User: What surface does this 93-residue minibinder cover on its target, an archaeal molybdopterin synthase sulfur carrier subunit?

Target sequence: MVKVKLFANFREIVGSKEIEVNVKSVKELLDLLVKDHPKLKDHFSGDKIKEYVHIMINGKIVDDLNVGLKQNDVVAIFPPVSGG

Starting binder: GPLEKELNVDFSKAKSLAEEALLSFVLAQLLSDADPVKVEVKGNTVRYHMDNGEIYIAKFKSAKAALEIVRALKEFGKDFFKYQKNFTIEVEQ

Model: It covers a largely hydrophobic patch formed by the target's F7, I61, V74, A76 and F78, extending to P80 and V81 in the tail. Charged residues, including K3, K5, R11, E12, K17 and D63, line the rim. The binder lays its first helix across the patch, with its second helix and nearby loops alongside. None of these binders has been made or assayed, so all structures and binding effects are computed.

User: What does the swap V9F do to the starting binder?

Model: Predicted affinity stays about the same, so the starting design remains the parent, the best so far. Neither valine nor phenylalanine at this loop position keeps a steady contact with the target, and a few contacts shift elsewhere to no net effect.

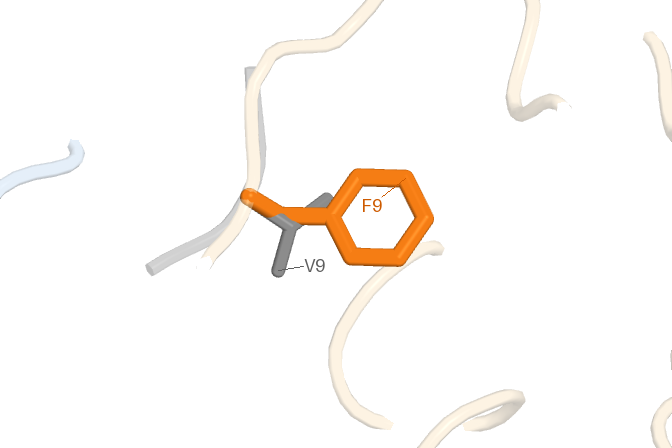
V9F, with no target residue near enough to draw; close-ups show the old side chain in gray, the new in orange and target residues in blue. Here and below, any dashes link polar atoms that lie close in one sampled model; a bond that most other predictions lack is treated as absent in the text.

User: What about L30I, in the first helix?

Model: The variant is an equally good predicted binder. Leucine rests on the target's V74 and A76, and isoleucine keeps both while adding M56. This nonpolar spot seems to accept either shape.

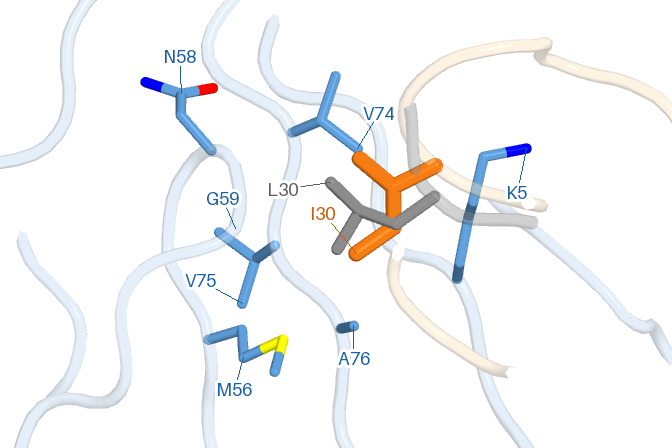
L30I among target K5, M56, V74 and A76.

User: How does K13E+Q29R fare?

Model: Predicted affinity falls sharply, and the binder can no longer be placed reliably. In the parent, K13 lies against the target's H54 and I61 and forms a salt bridge with D63, while Q29 touches target F7. Glutamate would face a like charge in D63, and arginine would sit near target K5 and R11. Either repulsion could be responsible.

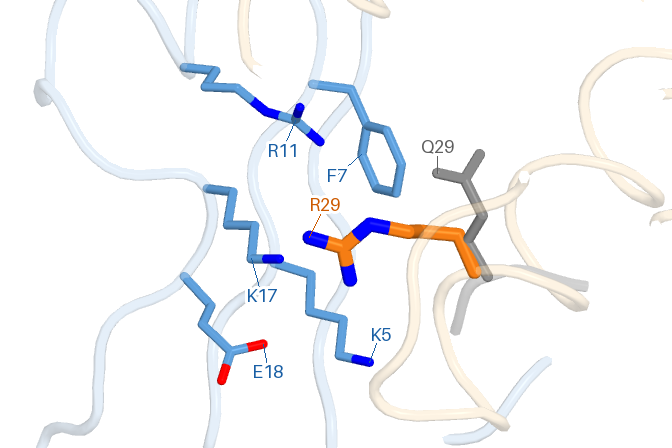
Q29R near target K5, F7, R11, K17 and E18.

User: And E19L+F80W?

Model: Predicted affinity holds level. Binder position 19 moves from the target's P80 to H54. Tryptophan at 80 keeps the phenylalanine's contacts with target F7 and A8 and trades F78 for P79, suggesting that a larger aromatic ring can do similar work. The salt bridge from binder D35 to target K17 is lost.

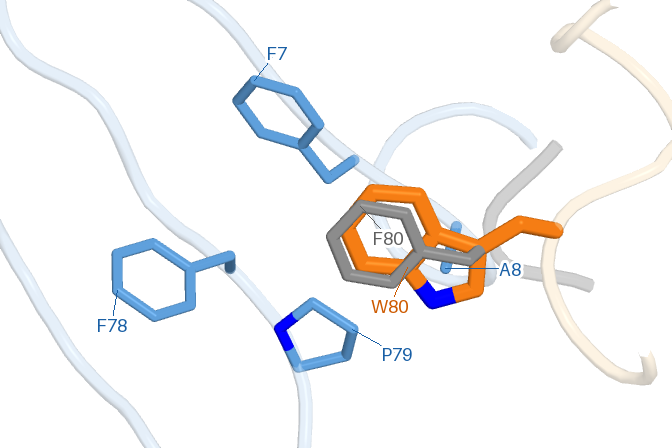
F80W beside target F7, A8, F78 and P79.

User: Does I89F change anything?

Model: It leaves predicted binding essentially unchanged. This strand position has no lasting contact with the target before or after, so the extra bulk has nothing there to grip.

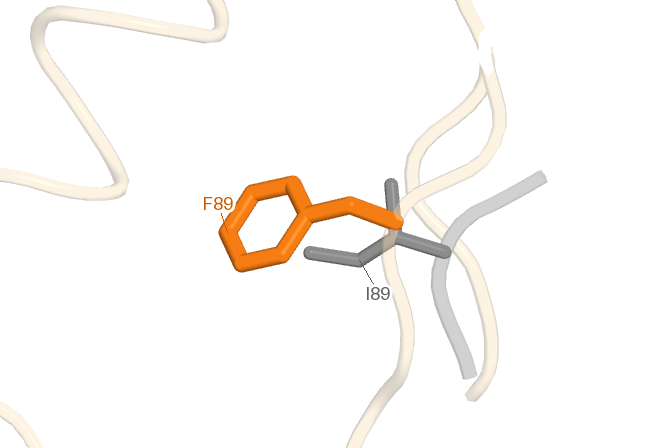
I89F, with no target residue close enough to show.

User: What happens with L27Y?

Model: The variant is neither a better nor a poorer predicted binder. Leucine in the first helix touches the target's G59, whereas tyrosine leans on M56, apparently an even exchange.

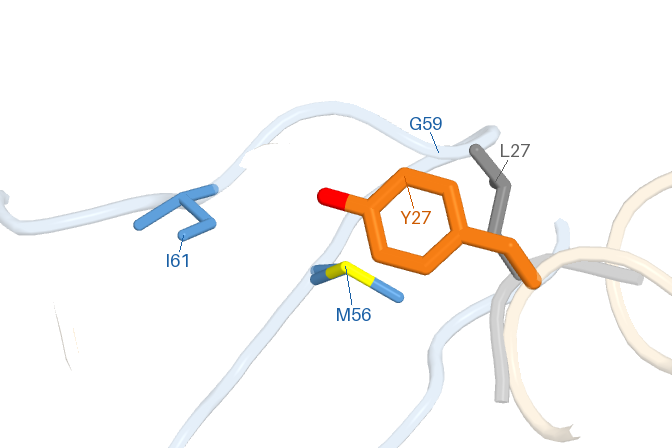
L27Y next to target M56, G59 and I61.

User: What comes of L30W+D79I?

Model: This is a poorer predicted binder, with no trustworthy bound arrangement. Tryptophan may be too large for the spot on target V74 and A76 that leucine and isoleucine both fit. But the binder also loses D79, a second-helix residue that grazes target A8 and S82, so the cause is uncertain.

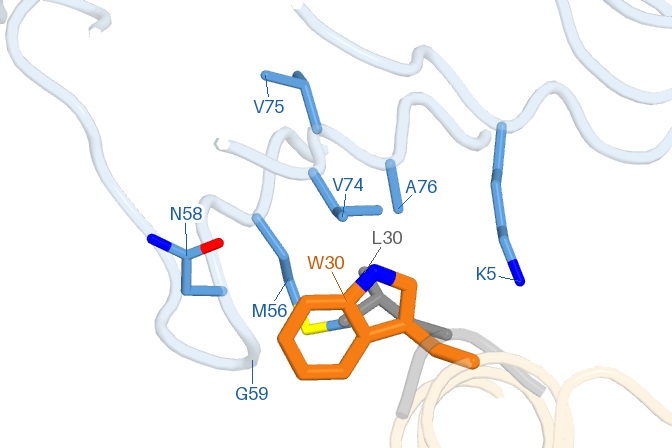
L30W among target K5, M56, V74 and A76.

User: Where does L23Y+E40R+F76G lead?

Model: Predicted affinity rises, and this variant becomes the parent. Tyrosine at 23 keeps the leucine's contacts with target I61 and F78 and also reaches M56, so its broad ring plausibly covers the patch more fully. Binder position 40 has no steady target contact with either charge, and glycine at 76 only brushes the target's V81, where phenylalanine sat firmly. Nearby, binder Y83 gains a hydrogen bond to target E12 as K82 loses its salt bridge there. No swap can be credited separately.

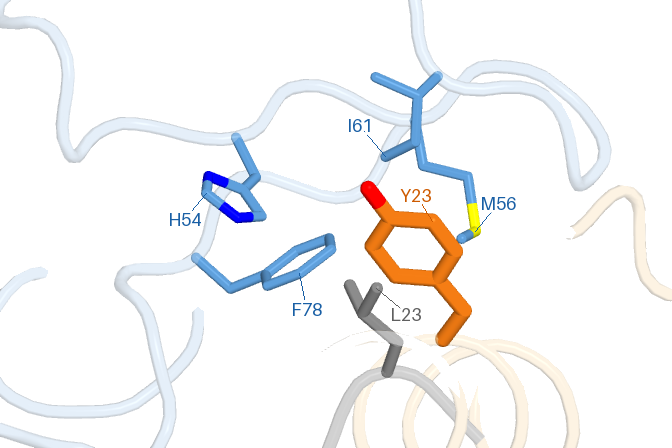
L23Y against target H54, M56, I61 and F78.

User: On that parent, what does Y83W do?

Model: There is no real change in predicted affinity. Tryptophan in this loop keeps a backbone hydrogen bond to target R11 and lies against R11 and E12. It gives up the tyrosine's contact with A8 and hydrogen bond to E12, which suggests that those add little.

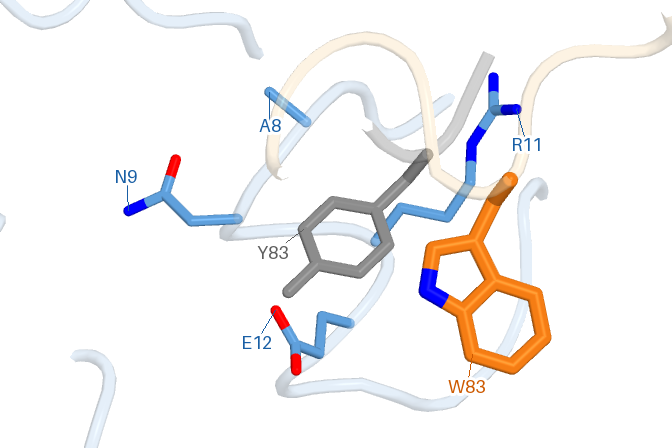
Y83W beside target A8, N9, R11 and E12.

User: How about N8S+Y23E+F60A?

Model: It is a far poorer predicted binder, and its position on the target becomes uncertain. Y23E replaces a ring lying on the target's M56, I61 and F78 with a charge, which would be costly to bury. Binder N8 and F60 have no steady target contacts, though losing the phenylalanine could also disturb the binder's own fold.

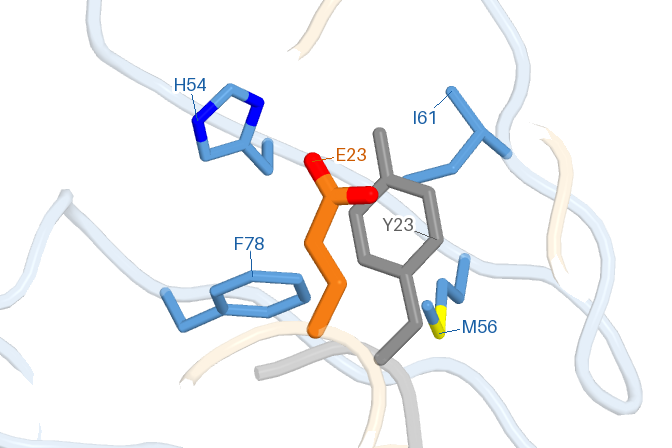
Y23E facing target H54, M56, I61 and F78.

User: What is the result of D35E+G76L?

Model: The pair gives a better predicted binder and is carried forward as the parent. The longer acid at 35 moves its salt bridge from target K17 to R11, and leucine at 76 restores a solid nonpolar contact with target V81. Binder E19 also gains a hydrogen bond to target H54 and a contact with V81. Either swap, or both, could account for the gain.

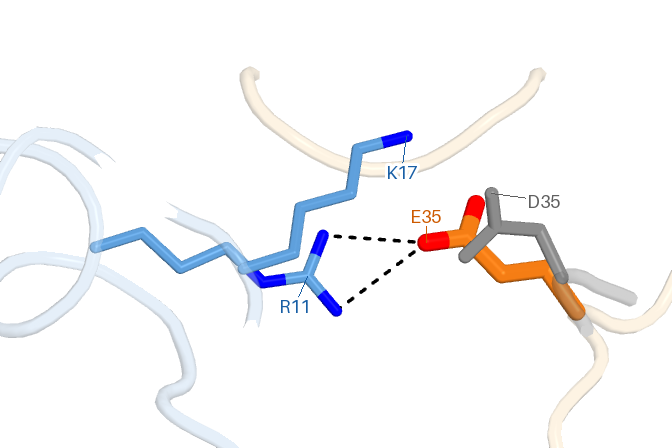
D35E near target R11 and K17.

User: What follows from A18D+Q29N+F80Y?

Model: Predicted affinity falls a long way. Aspartate at 18 presses a charge against the target's nonpolar V81, which alanine only skims. Asparagine at 29 stays on target F7 and adds a backbone hydrogen bond to K5. Tyrosine at 80 leaves F7, lying on target A8, P79 and P80 and hydrogen bonding to the P79 backbone. Binder D33 loses its salt bridge to K5. The new hydrogen bonds seem not to offset these changes, though no single cause is isolated.

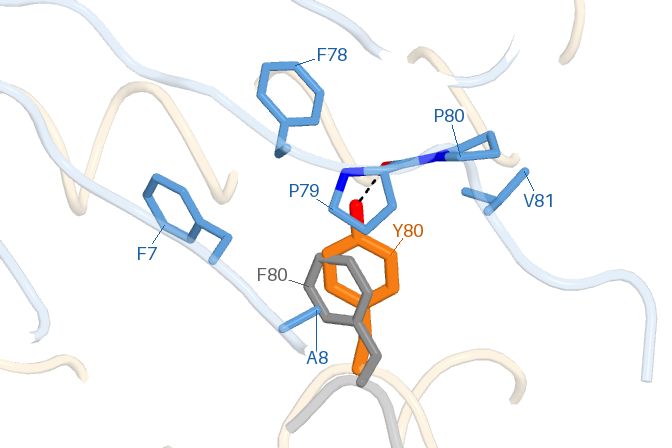
F80Y among target F7, A8, F78, P79, P80 and V81.

User: And if the swaps are E35W+L76Q?

Model: The result is a much poorer predicted binder. Tryptophan at 35 still touches target R11 but cannot form the glutamate's salt bridge. Glutamine at 76 contacts target V81 and S82, putting a polar amide where leucine offered a nonpolar surface. Binder E19 also loses its hydrogen bond to H54. Both swaps plausibly contribute.

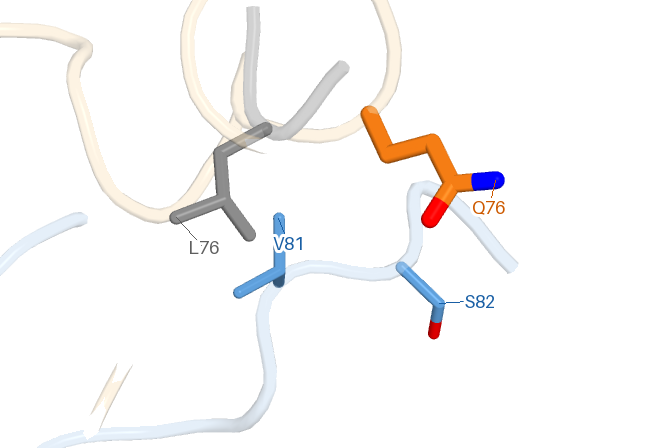
L76Q beside target V81 and S82.

User: What does V26M do by itself?

Model: Predicted affinity falls steeply. Methionine touches the same target residues as valine, F7 and F78, but its neighbors in the first helix shift: Y23 comes off target M56, and E19 lets go of H54 and V81. Binder Q29 and S32 gain backbone hydrogen bonds to target K5. The likely reading is that the longer side chain unseats a helix that fits closely over valine.

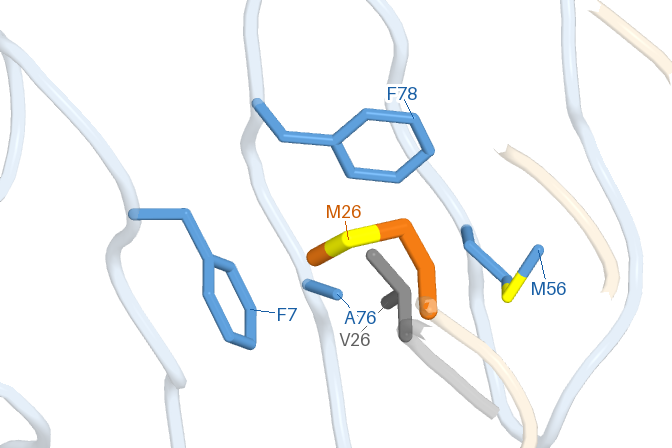
V26M against target F7, M56, A76 and F78.

User: What about Y83A?

Model: This variant is a better predicted binder and takes over as the parent. Tyrosine contacts the target's A8, R11 and E12 and hydrogen bonds to the last two, while alanine hardly reaches R11, so the local contacts don't explain the gain. Elsewhere, binder S16 meets target G83 and E19 settles against H54 and P80, while L27 and L30 shed contacts. Since tryptophan at 83 behaves like tyrosine, removing a bulky ring may let the binder seat differently.

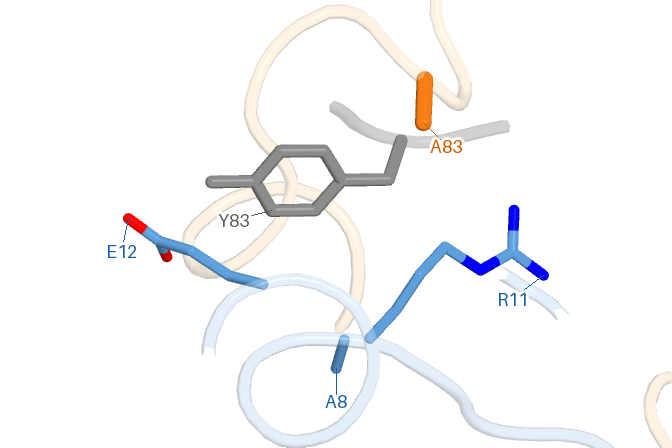
Y83A near target A8, R11 and E12.

User: How does Q29S+L76G+A83Y compare?

Model: Predicted affinity falls. Serine at 29 keeps the contact with target F7 and adds a backbone hydrogen bond to K5. Glycine at 76 gives up the leucine's contacts, now with target A8 and P79, and only grazes V81. Tyrosine at 83 lies on target A8, N9 and E12, while binder S16 leaves G83 and E19 leaves H54. This fits the idea that a ring at 83 alters the seating, but the other swaps may share the cost.

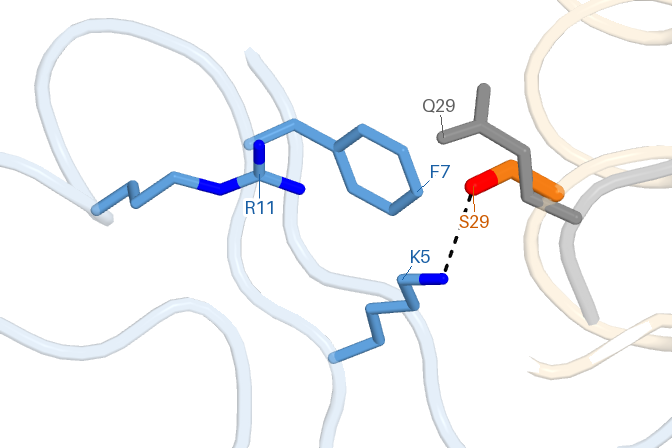
Q29S beside target K5, F7 and R11.

User: What does F80L do?

Model: It makes a far poorer predicted binder. Phenylalanine lies against the target's F7 and R11, whereas leucine ends up on the target's P80. Binder F81 moves onto F7, and S16 and E19 lose their holds on target G83 and H54. Being hydrophobic seems insufficient here: the phenylalanine and tryptophan variants keep a ring on F7, while the leucine and tyrosine variants lose that contact and fare badly.

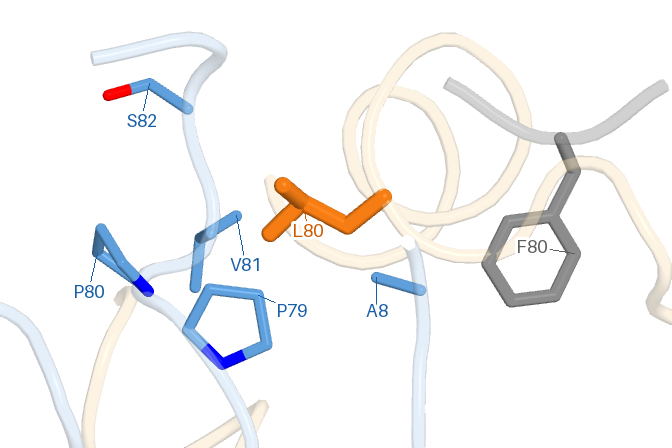
F80L, with the old binder overlaid on the new pose, near target A8, P79, P80, V81 and S82.

User: Which design is best overall?

Model: The parent formed by Y83A, which differs from the start by L23Y+D35E+E40R+F76L+Y83A. It is a far better predicted binder than the starting design, and its interface is modelled with confidence.

Final binder: GPLEKELNVDFSKAKSLAEEALYSFVLAQLLSDAEPVKVRVKGNTVRYHMDNGEIYIAKFKSAKAALEIVRALKELGKDFFKAQKNFTIEVEQ

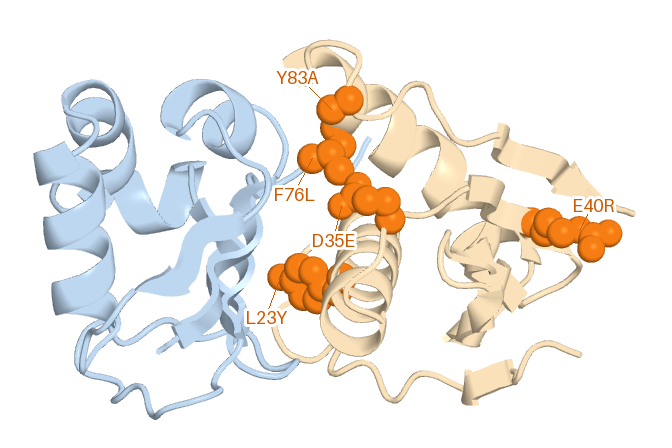
The final complex, with the target in pale blue, the binder in pale orange and side chains that differ from the start as orange spheres.

User: So what does this target want from a binder?

Model: The predictions favor a closely fitted nonpolar core over the target's F7, M56, I61, A76 and F78. On the binder, that means compact valine at 26, leucine or isoleucine at 30, and phenylalanine or perhaps tryptophan at 80, lying on F7. Tyrosine at 23 and leucine at 76 belong to the favored set too, though each arrives with other swaps. Position 83 does best small.

Around the rim, the best model matches charges: binder K13 with target D63, D33 with K3 and K5, and E35 with R11. Binder E19 hydrogen bonds to target H54, a bond missing from several poorer variants.

The predictions argue most directly against methionine at 26 and leucine at 80. Combined swaps also suggest avoiding charges on the nonpolar patch, like charges at the rim and great bulk at 30. Larger side chains at 9 and 89, away from the interface, bring no predicted gain.